Engineer: A phenylalanine on one of the target's helices stands out at this site, with a tryptophan and a histidine close by. The target is a UspA domain-containing protein from the grass family, Poaceae, and the design is a 72-residue minibinder.

Target: MDLATVPRPASEKVHLAVGDDAKQCWLTLRWALHFIPPQMLLVLVHIHRPTTPTVLGASVAASKLTEDHVRAHRISEKNVIEKNLKECLQMYKVQADILIIDKDDVVVGLGEVVKDQKVTTLVMGVKRRKHGWKSKTADALEKQADCLCNILYLHEGILVASSPSR

Starting design: MSFWRRRARRIRREFNREFPRFISSPADYILYELFERAFDRILNIDENDPEYRDAFELLLKQYKYFRRRRRR

In silico complex, binder last:
């Protein structure tokens, strides 16, 4: 989904999966600025696990009021996340679209984005392991990912592995 | 000035010479395209631009990682 600008073919987009960590977001954006051609559209993808509004003091008096409260809470959370991502983009002078998906499971959420947005290139973070670079999210996503999706794995702002697996 | 550009050109030549040894998956061709574009970009940045040093340091770090990763 192109959020605000000129529509582009899917093959001219690079999707960057970012989490809550501002340092990871910065390192991912920095890498993309230097390695992704400027004519390509960057799309920041954040899979947000919705929180419950127990801190907000939701009443147990009515279930319909609770549902409206939950929906309003989710909208508020998305607005805060979007604002933070926009500030990050402005700070580092990066132009990108933002896609925030509410999902309890990051793997399911990213899989849905890859399918629904016809993602061809996904950049995501990985952590160091004894014998290479792995993450539970990356492993599960590769098993679910379309064979046309290239996944680029960054660690501390450096491309360390890649996968199209068939 | 000319030192940094010559060094970038040397690294580009070394990368192109060794790239066939890096190929292990289709994603490696995407990496080739990314490196070539990064080299083109850095060779056109004004050497006095603060972004030049940042871009060169990242490119060098990225190249050194892949060189060590792909050694025989």
């Amino acid at each position: 989904m192109d959020l605000a600008t000129v529509p582009r073919p899917a093959s001219e987009k690079v999707h960057l999966a970012v989490g809550d960590d501002a340092k990871q977001c910065w390192l991912t954006l920095r890498w993309a600025l230097h390695f992704i051609p400027p004519q390509m559209l960057l799309v920041l993808v954040h899979i947000h696990r919705p929180t419950t509004p127990t801190v907000l003091g939701a009443s147990v008096a009515a279930s319909k009021l609770t549902e409206d409260h939950v929906r309003a809470h989710r909208i508020s959370e998305k607005n805060v996340i979007e604002k933070n991502l926009k500030e990050c983009l402005q700070m580092y002078k990066v132009q990108a679209d933002i896609l925030i998906i509410d999902k309890d499971d990051v793997v399911v959420g990213l899989g849905e984005v890859v399918k629904d947005q016809k993602v061809t290139t996904l950049v995501m973070g990985v952590k160091r392991r004894k014998h290479g670079w792995k993450s539970k999210t990356a492993d599960a996503l590769e098993k679910q990912a379309d064979c046309l999706c290239n996944i680029l794995y960054l660690h501390e702002g450096i491309l360390v592995a890649s996968s199209p697996s068939r | 000035m000319s030192f940094w550009r010559r060094r970038a050109r040397r690294i580009r030549r070394e990368f192109n010479r060794e790239f066939p040894r890096f190929i292990s998956s289709p994603a490696d061709y995407i990496l080739y395209e990314l490196f070539e574009r990064a080299f083109d970009r850095i060779l056109n940045i004004d050497e006095n631009d603060p972004e030049y040093r940042d871009a060169f340091e990242l490119l060098l770090k990225q190249y050194k990682y892949f060189r060590r990763r792909r050694r025989r």

How do they meet?

Analyst: The binder's second and third helices gather around that phenylalanine, target F35, and its neighbours W31 and H34. The third also runs along a target strand at I158 to V160. All structures and outcomes here come from computer predictions, and none is an experimental measurement.

Engineer: What happens with L to V at position 58 and Y to K at position 65, both in the third helix?

Analyst: The variant badly underperforms the starting design in silico and has no reliable pose. Binder L58 lies against target R30, H34 and F35, while Y65 covers target W133, I158 and V160. Shortening one and charging the other may cost hydrophobic coverage, but their effects can't be separated.

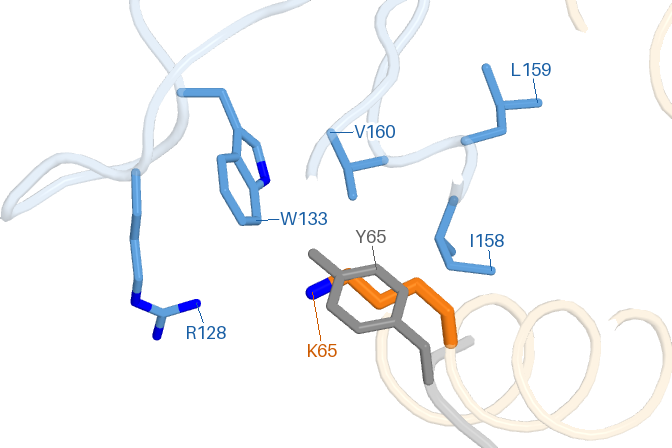
Binder Y65K near target W133, I158 and V160, with the old side chain gray, the new one orange and target residues blue. These views use one predicted model apiece and draw its polar contacts as dashes; the text goes by what most predictions agree on, which may be fewer bonds.

Engineer: And R to D at position 37, in the second helix, with Q to L at position 62, in the third?

Analyst: A large predicted loss, with no dependable placement. Binder R37 rests on target P37. Q62 hydrogen-bonds to target W31 and the backbone of L159, bonds a leucine side chain cannot make. Either edit could be responsible.

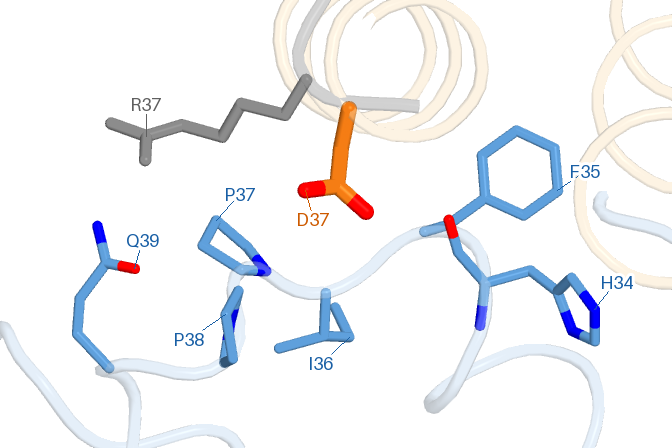
Binder R37D, laid onto the earlier pose, near target I36, P37 and P38.

Engineer: Suppose Q to L at position 62 comes with D to M at position 54, in the same helix.

Analyst: The modelled interface deteriorates sharply, leaving the pose uncertain. Methionine cannot reproduce binder D54's salt bridge to target R30 and is a poor substitute in its hydrogen bond to H34. Both failing pairs with L62 cast suspicion on that leucine, without isolating it.

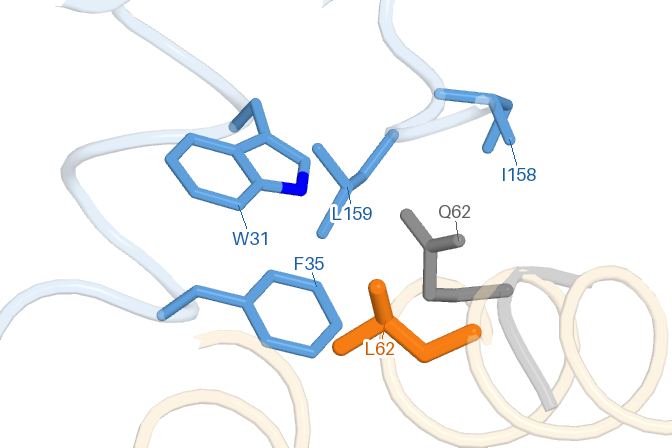
Binder Q62L, laid onto the earlier pose, among target W31, F35, I158 and L159.

Engineer: What about Y to V at position 65 alone?

Analyst: It is level with the starting design by the score. Valine still touches target I158 and V160, but loses tyrosine's contact with W133 and both its hydrogen bonds. Binder K61 also leaves target I158. Those interactions appear dispensable while some nonpolar contact with the strand remains.

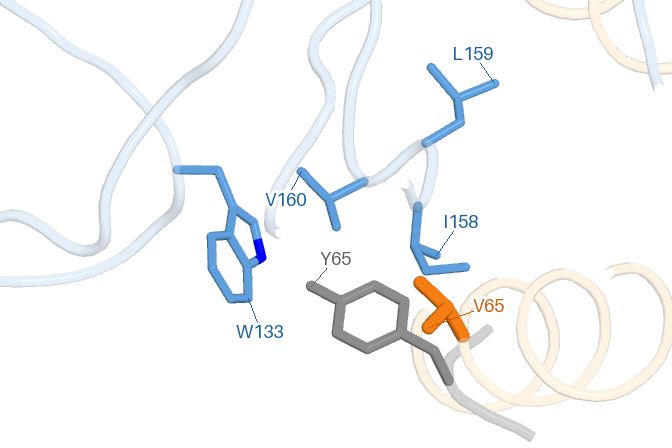
Binder Y65V beside target W133, I158 and V160.

Engineer: How about L to Y at position 34, in the second helix, and R to L at position 69, in the third?

Analyst: The prediction hardly moves. Binder Y34 keeps target F35 and I36, trading W31 for P37 and L152, and binder L31 picks up target L159. Position 69 only grazes target V160 as arginine and has no stable partner as leucine. The contacts seem to be redistributed without net benefit.

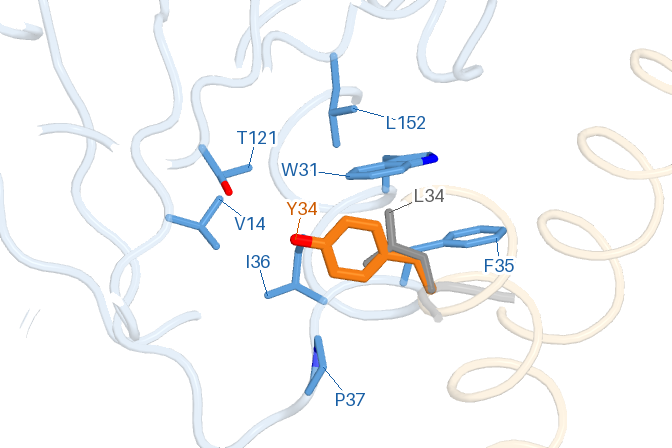
Binder L34Y among target W31, F35, I36, P37 and L152.

Engineer: Take R to N at position 37 with Q to A at position 62.

Analyst: That is far inferior by the score, and no trustworthy pose emerges. Alanine has neither glutamine's hydrogen-bonding amide nor its reach toward target F35, I158 and L159. That is a plausible cause, though shortening the side chain over target P37 may contribute.

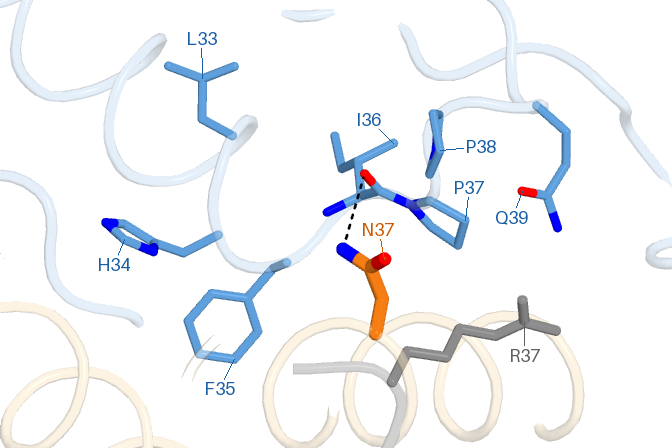
Binder R37N near target F35, I36 and P37.

Engineer: What of K to E at position 61 and Y to F at position 65, a helical turn apart?

Analyst: There is essentially no predicted change. Binder E61 only brushes target I158, which lysine lies against. F65 keeps I158 and V160 but loses W133 and the hydrogen bonds, while binder L31 gains target L159. As with valine, the tyrosine hydroxyl looks optional.

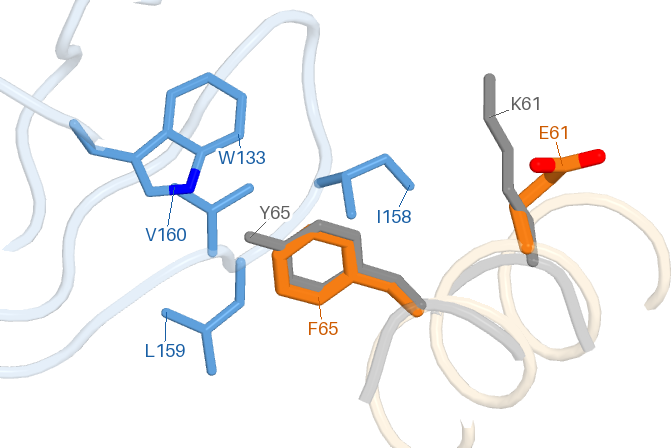
Binder Y65F and K61E near target W133, I158 and V160.

Engineer: And Q to D at position 62 by itself?

Analyst: It underperforms heavily in silico, with no credible pose, and here one edit is responsible. Aspartate is shorter, lacks the amide's hydrogen-bond donor, and would put a charge among target W31, F35, I158 and L159. I infer that this nook wants a neutral polar group.

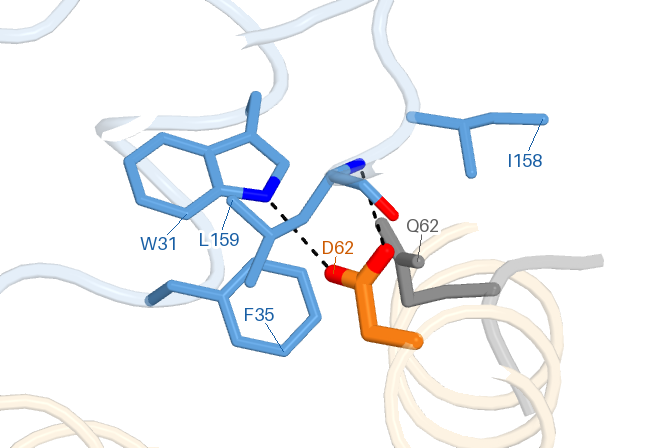
Binder Q62D among target W31, F35, I158 and L159.

Engineer: What do A to L at position 38, in the second helix, and F to K at position 66, in the third, do?

Analyst: They bring a large predicted loss and an unresolved pose. Binder A38 sits against target F35, where leucine may not fit. F66 touches target L159, a greasy partner poorly suited to lysine. Either could matter, so the starting design remains the working design.

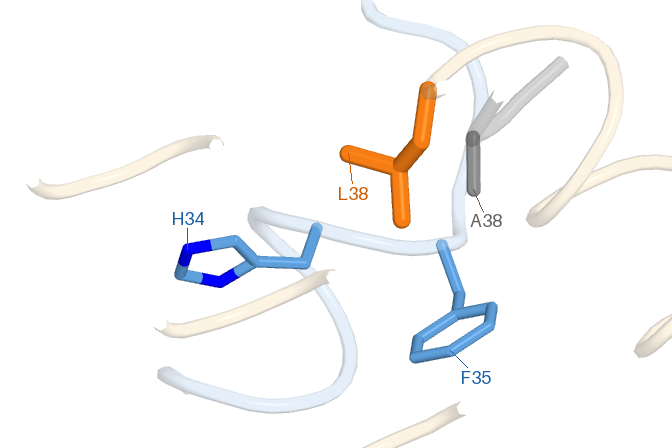
Binder A38L, laid onto the earlier pose, beside target H34 and F35.

Engineer: How does I to Q at position 30, in the second helix, fare with F to W at position 66?

Analyst: The modelled interface improves, and both edits enter the working design. Binder Q30 lies against target N150 as isoleucine does, and an amide may suit that polar neighbour better. W66 gives up target L159 and finds no lasting contact. Neither edit can claim the credit alone.

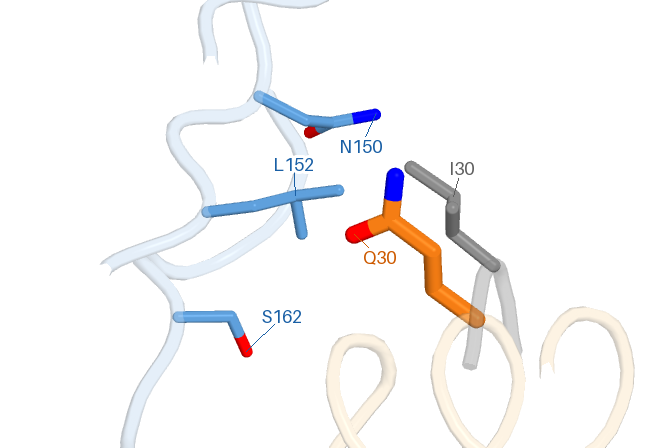
Binder I30Q near target N150, L152 and S162.

Engineer: From there, A to G at position 55, in the third helix?

Analyst: It outperforms the working design in silico and is carried forward. Alanine's methyl group rests on target H34, which glycine scarcely reaches. Removing it might let the helix settle more comfortably, but the contacts don't establish a reason.

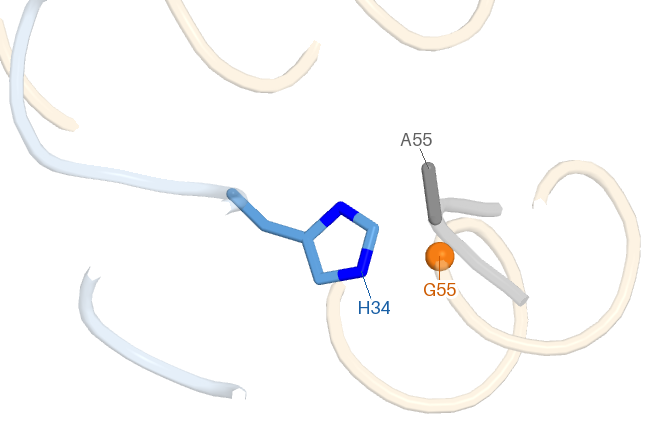
Binder A55G beside target H34.

Engineer: What about Q to N at position 62 with R to K at position 69?

Analyst: A predicted gain, so both stay. Binder N62 keeps target F35, I158 and the backbone bond to L159, loses the W31 bond and adds one to the backbone of G157. Binder L31, L34 and F35 gain contact with target L159, L152 and F35, respectively. The shorter amide may allow closer seating. Position 69 has no steady partner either way, though its contribution can't be excluded.

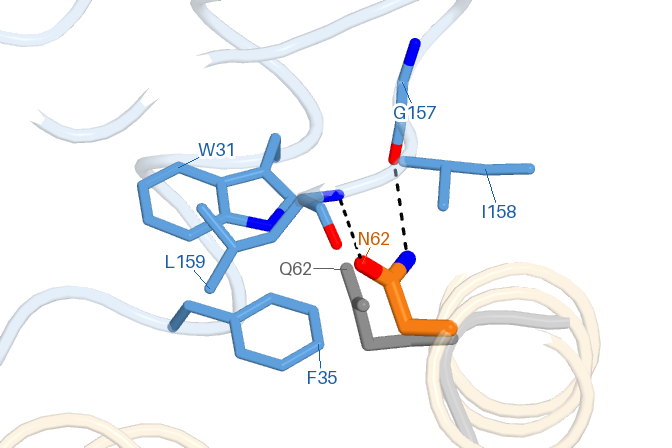
Binder Q62N among target W31, F35, G157, I158 and L159.

Engineer: And L to F at position 34 with I to M at position 42, both in the second helix?

Analyst: The variant ties with the working design by the score and isn't kept. Binder F34 adds target I36, P37 and M40 to leucine's partners, while position 42 still only skims target H34. Binder Q30 gains a bond to target T121, but R41 loses one to the L33 backbone. As with tyrosine, a ring at 34 brings no evident advantage.

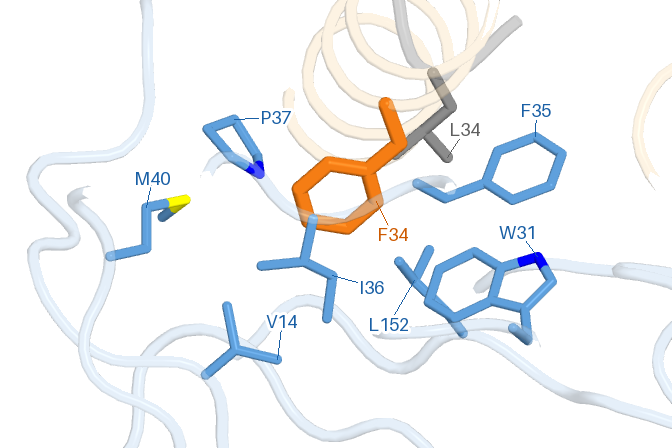
Binder L34F among target W31, F35, I36, P37, M40 and L152.

Engineer: What does E to L at position 51, in the third helix, do?

Analyst: The predicted result is about the same, and glutamate stays. Both side chains lie against target H34, so charge seems unimportant here. Other contacts reshuffle: binder D54 and N62 regain bonds to target H34 and W31, while binder R41 loses its bond to H34.

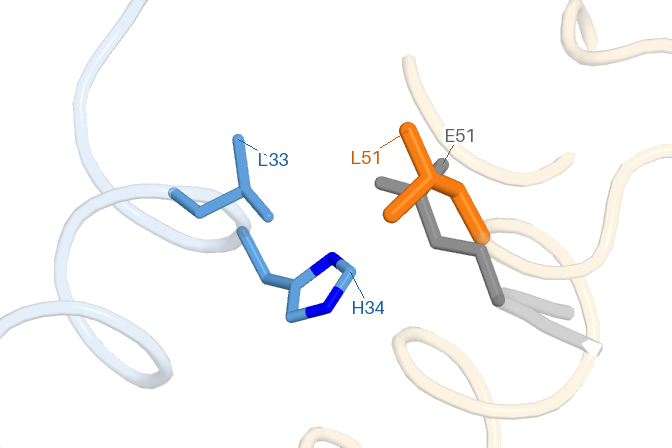
Binder E51L near target L33 and H34.

Engineer: Consider Q to D at position 30 and N to V at position 62.

Analyst: The modelled interface deteriorates severely, with no convincing pose. Valine's side chain cannot bond to the backbone of target G157 and L159, and aspartate brings a charge beside target N150. Losing the amide at 62 fits the earlier pattern, but the edits are confounded.

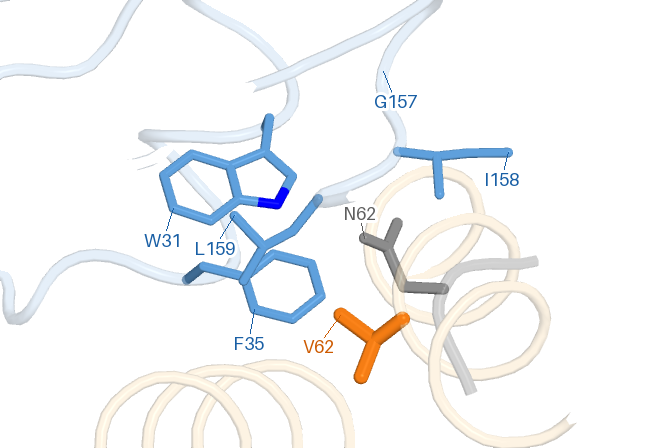
Binder N62V, laid onto the earlier pose, near target W31, F35, G157 and L159.

Engineer: And A to M at position 38 alone?

Analyst: It is far inferior by the score. Methionine touches target H34 as well as F35, but binder R41 loses its packing on target L33 and H34. Binder D54 gains a bond to H34 yet loses its backbone bond to target R30, and binder K61 comes near that like-charged arginine. Extra bulk probably disturbs the seating, which would fit the leucine variant too.

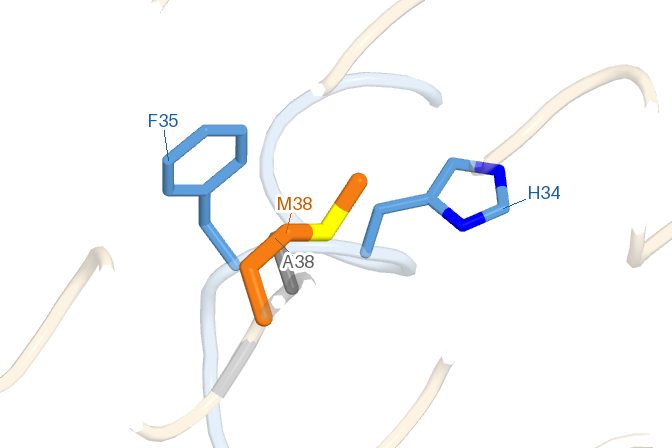
Binder A38M beside target H34 and F35.

Engineer: What about L to A at position 31, in the second helix?

Analyst: A large predicted gain, and it joins the working design. Leucine presses on target L159, whereas alanine only grazes L152 and L159. Binder S25, in a loop, now bonds to the backbone of target S163 and touches P164 and S165, although binder L34 loses target L152 and R41 loses target L33. The smaller side chain may let this end of the helix approach the target's tail.

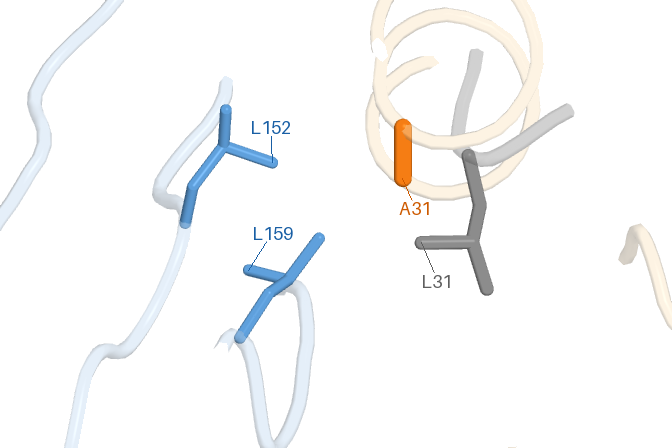
Binder L31A near target L152 and L159.

Engineer: How about F to L at position 35, in that same helix?

Analyst: It plainly underperforms in silico, so phenylalanine stays. Leucine still meets target F35, and binder K61 gains target I158. However, binder L34 loses target F35, L58 loses target W31, and E57 loses its salt bridge to target R30. The ring may hold the surrounding packing in place.

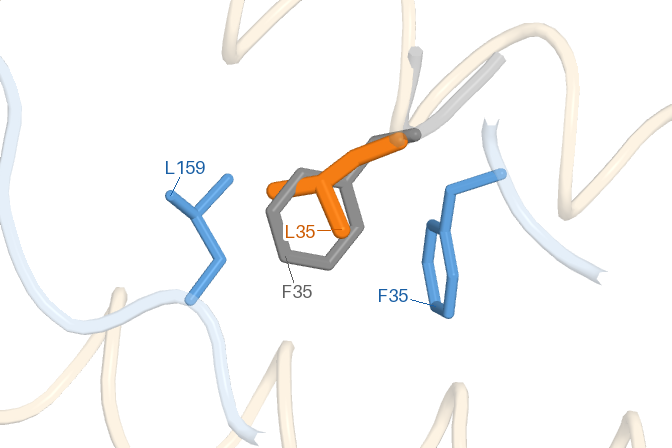
Binder F35L near target F35 and L159.

Engineer: And N to L at position 62 alone?

Analyst: The predicted loss is large, and no pose can be trusted. In the working design, asparagine bonds to target W31 and the backbone of G157 and L159. Leucine is similar in size but offers none of those bonds, which points to the amide as the essential feature.

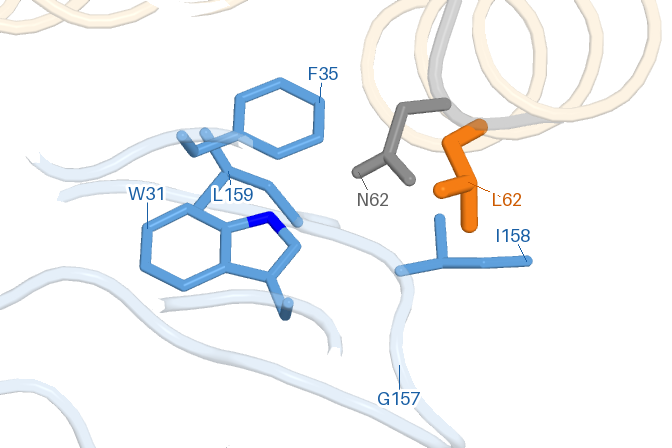
Binder N62L, laid onto the earlier pose, among target W31, F35, G157, I158 and L159.

Engineer: Which design comes out best overall?

Analyst: The one carrying Q30, A31, G55, N62, W66 and K69. It far outperforms the start in silico, with a confidently predicted interface.

Final design: MSFWRRRARRIRREFNREFPRFISSPADYQAYELFERAFDRILNIDENDPEYRDGFELLLKNYKYWRRKRRR

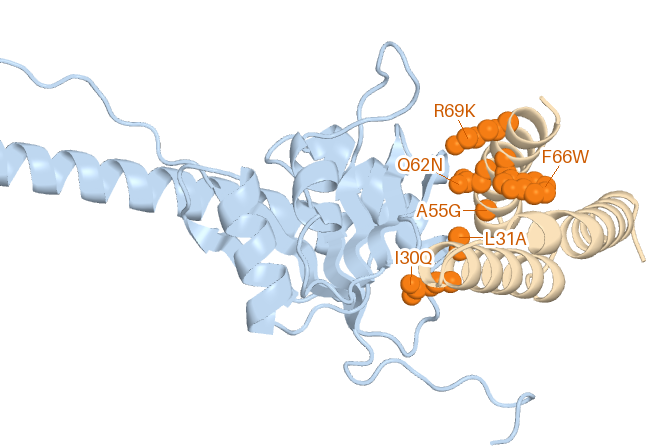
The whole final complex, with the target pale blue, the binder pale orange and side chains that differ from the start as orange spheres.

Engineer: So what does this target want from a binder?

Analyst: The predictions favor a snug hydrophobic surround for target F35, made by binder L34, F35, A38, L58 and L59, with a ring preferred at 35. They also favor a neutral amide at binder 62, bonding to the target's strand backbone, and small side chains at binder 31, 38 and 55.

Around that core, the best model has binder D54 and E57 pairing with target R30, Q30 bonding to target T121 and N150, and S25 reaching the target's tail, though none of these is tested alone. Binder 34 tolerates aromatic rings, 51 takes leucine, and 65 accepts valine or phenylalanine. The predictions argue most strongly against an acidic or nonpolar residue at 62, and against added bulk at 38.